Student: The target is the bacterial 16S rRNA (guanine(966)-N(2))-methyltransferase RsmD.

Target sequence: MRLTTGIYGGLYYSGKIPNNIRPTSDKTRQSIFNVLSNLVDFDNCICLDLCSGTGALGFESLSRGVSHVTLVDNSKKSCELASEIAKLFKIPKEDYSIICRDALKFVRDYSDESPKIDLIFCDPPYKVDVINPLLALLTEKDILNDSAIITLEYPKDMKLHIPTVFRSISHKTFGETQVEFIEIV

Starting minibinder: SLRERIIAILKFERRQVKREIMAIARILPSKEVPGGPVPPGSPRWKELEAELAELIRISLALHDEIQRLQ

Folding the sequences together gives this model.
């Protein structure tokens, strides 16, 4: 895993990645952030990386100028690996949080007093539909800033049910993986 | 320029409309969390659905005008 652009650009992790962690490829991640650079002002941006795995998306967002990222994954191995990578990259501890929890439970419990979110990533395991319940929770919870972008990775055969209060503003295909970029209408 | 000022005003108004959209959405039921504060099919629910639909229409009209001016 290699960060591509920004203050951590060129840093890489060459260690073993457990079989149960599916990292987004460096090329796919670069393409996602090429789209986001046209949609998001990264300055003062608060990011939530759900089903974060190695943390590649969240760490790339920090490298590109996001102020803080919360990495959420229910796998202890993923959380330990993300912590190891953050330390290796010398990312200040105040710039990230690593939370070992179920993504939907984390979002459901997100405090009204916590900072509102500008950028969400969600790339769950393909066998479990996390994305459609997540979109429903986001209509119910007051956690998004008005300019928030929701970036979803999902398999080609999954049907995405976007609530009417959200709209897709961009769609990319990378083999069998779809990436959807969603805003509040 | 005048064009840039008009765009800024429209973007500000659209942000306010987005906030109103999400405020209504939080009190309506959803498919994943049924039984929100307003029962489906009630007179209040129907009123909120109509307001939400109008706000969505306004937001998309503002988006289209912003794109036309850019």

Tutor: All structures and outcomes here are computed, and none is confirmed by experiment.

Student: Does Arg14→Glu/Lys18→Tyr weaken or strengthen the binder's association with the target?

Tutor: It is predicted to weaken it greatly. Both residues sit on the binder's first helix and form salt bridges with target Glu183, and Lys18 also hydrogen-bonds to the backbone of target Ile184. The variant has no reliable placement. Losing both positive charges beside an acidic residue is a plausible cause, though this trial cannot separate the edits. The starting design remains the current lead.

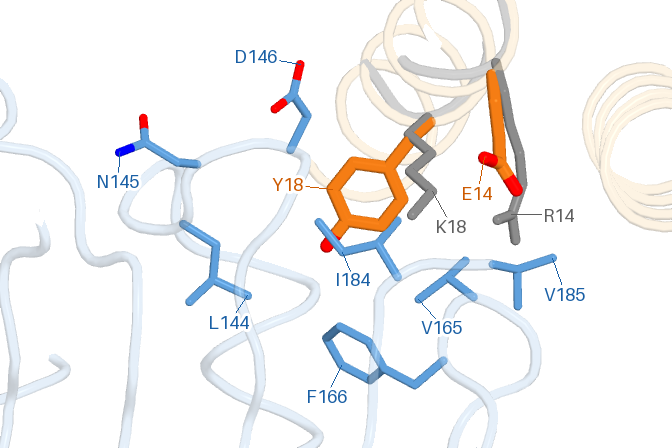
Arg14→Glu/Lys18→Tyr overlaid on the earlier pose, with old side chains gray, new ones orange and target residues, including Asp146, Ile184 and Val185, blue. Each close-up shows one of several predicted models, with close polar atoms joined by dashes; the text goes by what most predictions agree on, which may be fewer bonds.

Student: Following Lys18→Thr alone, how does the binder compare with the current lead?

Tutor: It is predicted to bind far worse, so the edit is dropped. Besides making its polar bonds, Lys18 lies against target Asp146, Ile184 and Val185. With threonine, no convincing complex emerges. A short, neutral side chain probably cannot stand in for lysine's long reach and charged tip.

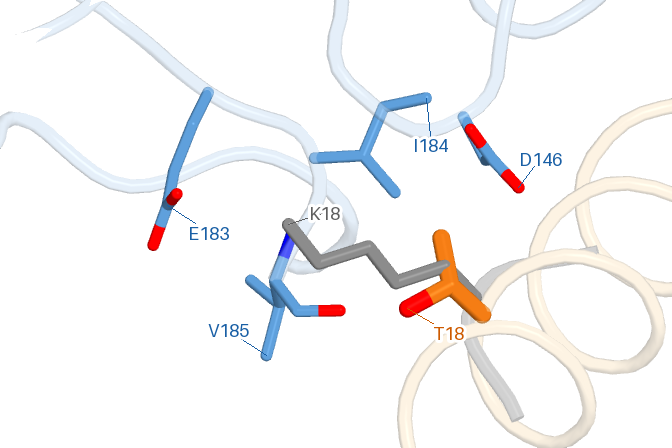
Lys18→Thr overlaid on the earlier pose, near target Asp146, Glu183, Ile184 and Val185.

Student: Briefly: Met22→Tyr/Ser59→Met and binding?

Tutor: The pair severely impairs predicted binding and is discarded. Binder Met22 nestles against the target's hydrophobic Val165, Phe166 and Ile184, while Ser59, on the binder's second helix, hydrogen-bonds to the backbone of target Val185. The variant's position is uncertain. Both replacements are bulkier and one removes a hydroxyl, so crowding or the lost bond could be responsible.

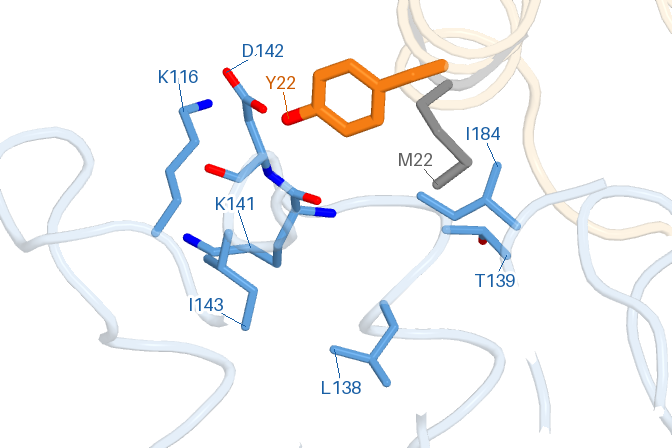
Met22→Tyr overlaid on the earlier pose, with target residues including Leu138, Ile143 and Ile184.

Student: Is Ser59→Asp predicted to strengthen or weaken binding?

Tutor: To weaken it sharply, so serine stays. Its hydrogen-bond partner, Val185, ends the target chain. Aspartate cannot donate a hydrogen bond as serine's hydroxyl does, and the terminal carboxylate may repel it. That is an inference, since the variant has no dependable bound structure.

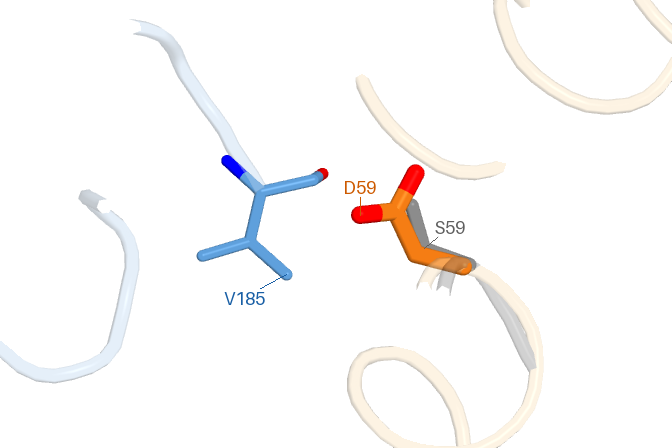
Ser59→Asp overlaid on the earlier pose, beside target Val185.

Student: Does Leu60→Lys weaken or strengthen the association?

Tutor: It weakens the modelled association and is not kept. Leu60, on the second helix, rests against target Arg167 and Val185, and lysine retains only Val185. Elsewhere, binder His63 now meets Arg167, and binder Glu32 leaves target Ala136. A positive charge probably makes a poorer neighbour for that arginine than leucine does.

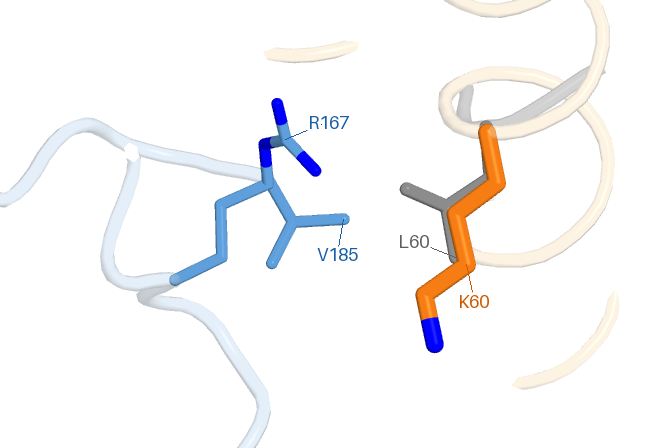
Leu60→Lys with target Arg167 and Val185.

Student: After Val33→Ala, how does binding compare with the current lead's?

Tutor: It is predicted to be comparable. This binder loop position touches target Glu140 with either side chain, suggesting that valine's extra bulk adds little. The edit is not carried forward.

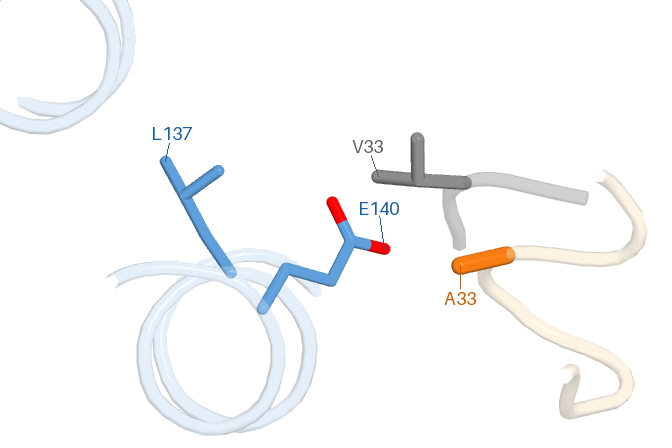
Val33→Ala with target Leu137 and Glu140.

Student: In brief, what does Arg26→Phe do to binding?

Tutor: It impairs computed binding, so arginine is retained. From the first helix, Arg26 lies along target Glu140, Lys141 and Asp142, forming a salt bridge with Asp142. Phenylalanine touches the same stretch and adds target Thr139, but cannot pair charges. The added contact apparently does not repay the lost bridge.

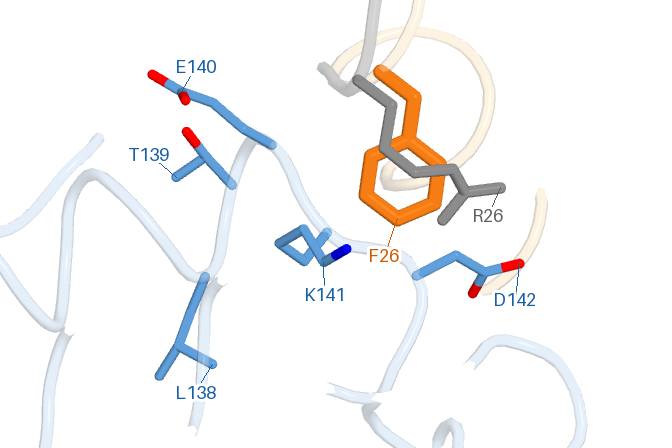
Arg26→Phe with target Leu138 through Asp142.

Student: Is Ile21→Met/Arg26→Lys expected to strengthen or weaken binding?

Tutor: To weaken it greatly, and neither edit is kept. In the current lead, Ile21 on the first helix contacts target Val165 while Arg26 pairs with target Asp142. The variant's contacts are too uncertain to read. Lysine preserves the charge, so arginine's broad tip, isoleucine's branched shape or both may matter.

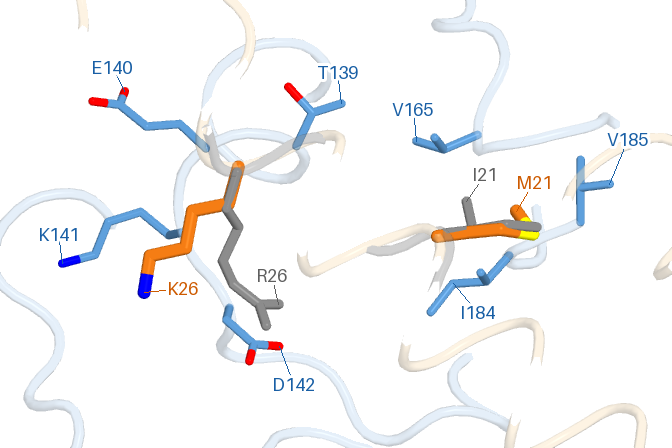
Ile21→Met/Arg26→Lys with target residues including Glu140, Asp142 and Val165.

Student: Does Lys18→Glu loosen or tighten the association?

Tutor: It is predicted to loosen it drastically and is rejected. The edit puts a negative charge where lysine paired with target Glu183, close to target Asp146, and the binder finds no clear docking position. Repulsion may contribute, but neutral threonine also fares very badly, so losing lysine's bonds may be enough.

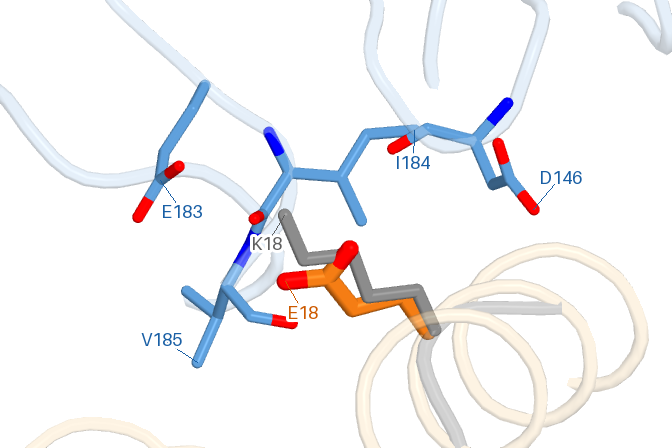
Lys18→Glu overlaid on the earlier pose, near target Asp146, Glu183, Ile184 and Val185.

Student: Following Pro29→Val, how does the binder compare with the current lead?

Tutor: It is predicted to bind better. Pro29, at the end of the first helix, has no consistent contact with the target, whereas valine settles against target Thr139 and Glu140. Binder Glu32 and Val33 lose their respective contacts with target Ala136 and Glu140. The new packing seems to outweigh those losses, and replacing proline may also steady the helix. This variant becomes the current lead.

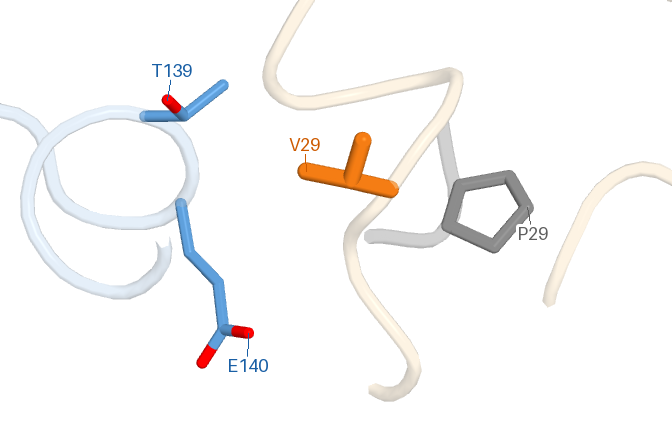
Pro29→Val with target Thr139 and Glu140.

Student: Briefly: Ala25→Gly and binding?

Tutor: It improves predicted binding and joins Val29 in the current lead. Alanine and glycine at this first-helix position both only graze target Thr139 and Val165, so the contacts do not explain the gain. Glycine usually costs helix stability, but removing a methyl group might let neighbouring residues sit closer.

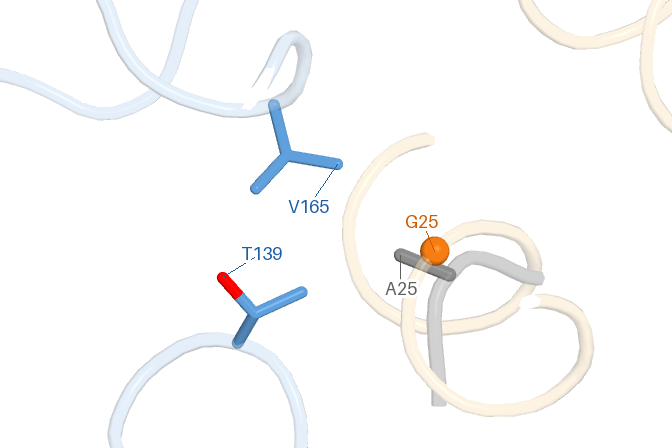
Ala25→Gly with target Thr139 and Val165.

Student: Is Val33→Gly predicted to strengthen or weaken binding?

Tutor: Neither; predicted binding stays about the same. In the current lead this loop residue no longer engages the target steadily, and nor does glycine, so there is probably little to lose. Valine stays.

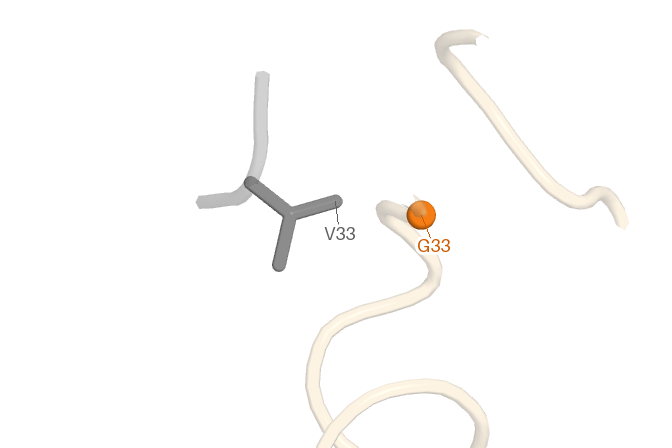
Val33→Gly, with the old binder overlaid on the new pose and no target residue near enough to draw.

Student: Does Arg14→Ile/Arg19→Tyr weaken or strengthen the association?

Tutor: It greatly weakens the predicted association, and the pair is set aside. On the first helix, Arg14 bridges to target Glu183, despite sitting near the target's positive Arg167, and Arg19 bridges to target Asp146. Neither replacement can form a salt bridge, which may be why the variant cannot be placed reliably. Each edit's share is unknown.

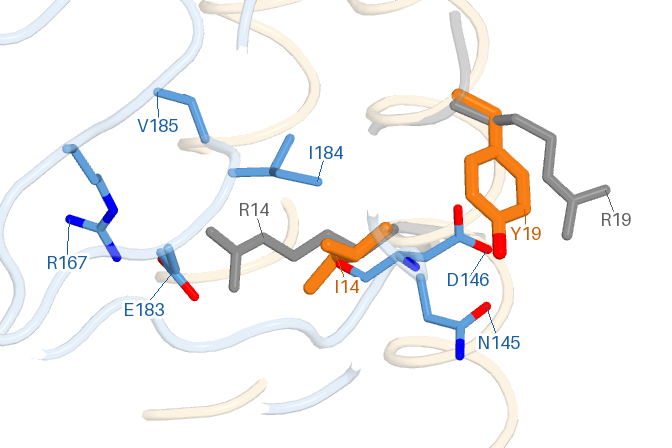
Arg14→Ile/Arg19→Tyr overlaid on the earlier pose, with target residues including Asp146, Arg167 and Glu183.

Student: With Ser30→Ala/His63→Phe, how does the binder compare with the current lead?

Tutor: It is expected to bind better, and both edits enter the current lead. His63, on the second helix, hydrogen-bonds to target Arg167, and phenylalanine lies against that residue instead. An aromatic face can suit arginine's flat, charged group. Binder loop position 30 makes no lasting target contact either way, but without separate trials neither edit can take the credit.

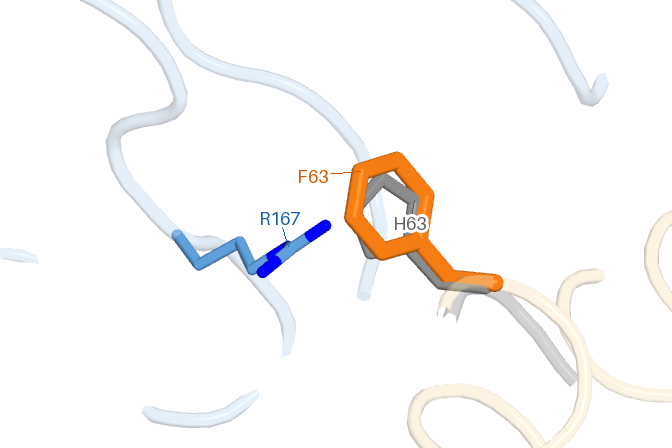
His63→Phe with target Arg167.

Student: In short, what does Lys18→Phe do to binding?

Tutor: It severely impairs modelled binding, so lysine remains. Phenylalanine could in principle cover target Ile184 and Val185, but it offers neither the salt bridge to Glu183 nor the hydrogen bond to Ile184's backbone. No trustworthy bound arrangement results. As with threonine and glutamate, the missing amino group is the likely problem.

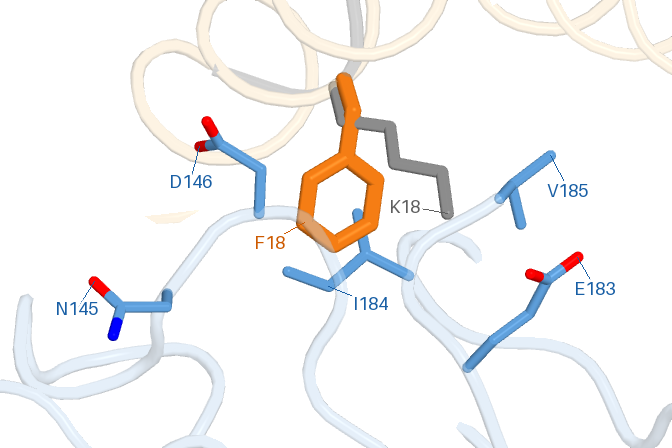
Lys18→Phe overlaid on the earlier pose, with target residues including Glu183, Ile184 and Val185.

Student: Is Arg44→Glu predicted to strengthen or weaken binding?

Tutor: Neither; computed binding is about the same, and the edit is not adopted. This second-helix position lies away from the target with either residue, which probably explains why it tolerates a charge reversal.

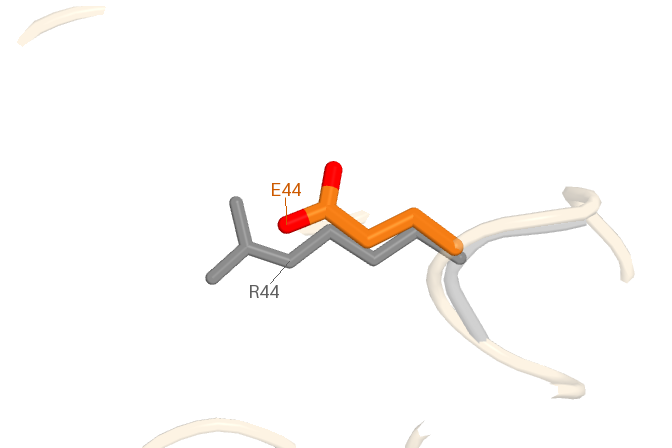
Arg44→Glu, with no target residue near enough to draw.

Student: Which design comes out best overall?

Tutor: The one carrying Ala25→Gly/Pro29→Val/Ser30→Ala/His63→Phe. It is predicted to bind far better than the starting design, and its interface is modelled with confidence.

Final sequence: SLRERIIAILKFERRQVKREIMAIGRILVAKEVPGGPVPPGSPRWKELEAELAELIRISLALFDEIQRLQ

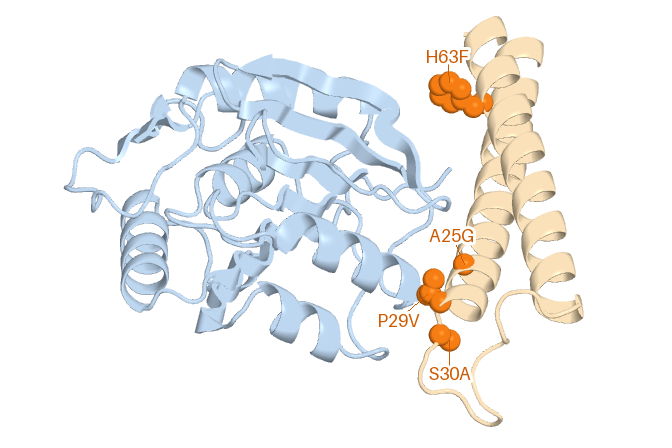
The whole final complex, with the target pale blue, the binder pale orange and side chains that differ from the start as orange spheres.

Student: What does this target want from a binder?

Tutor: The predictions favor positive side chains on the first helix, facing the target's acidic residues. Binder Lys18 has the clearest support, reaching target Glu183 and the Ile184 backbone, followed by Arg26 opposite target Asp142. Binder Arg14 and Arg19 add bridges to target Glu183 and Asp146, though neither is edited alone.

Beside these charges, they favor well-fitted hydrophobic residues: binder Val29 against target Thr139 and Glu140, and Leu60 against target Arg167 and Val185. Binder Ile21 and Met22 cover the patch around target Val165, and Phe63 meets target Arg167, but their support comes from paired edits. Small residues suit two other binder sites, with glycine preferred to alanine at 25 and a hydrogen-bonding serine at 59.

The predictions argue against replacing Lys18, trading Arg26's charge for a phenyl ring, or placing an acid at 59 or a lysine at 60. The edits tried at binder positions 33 and 44 make little predicted difference.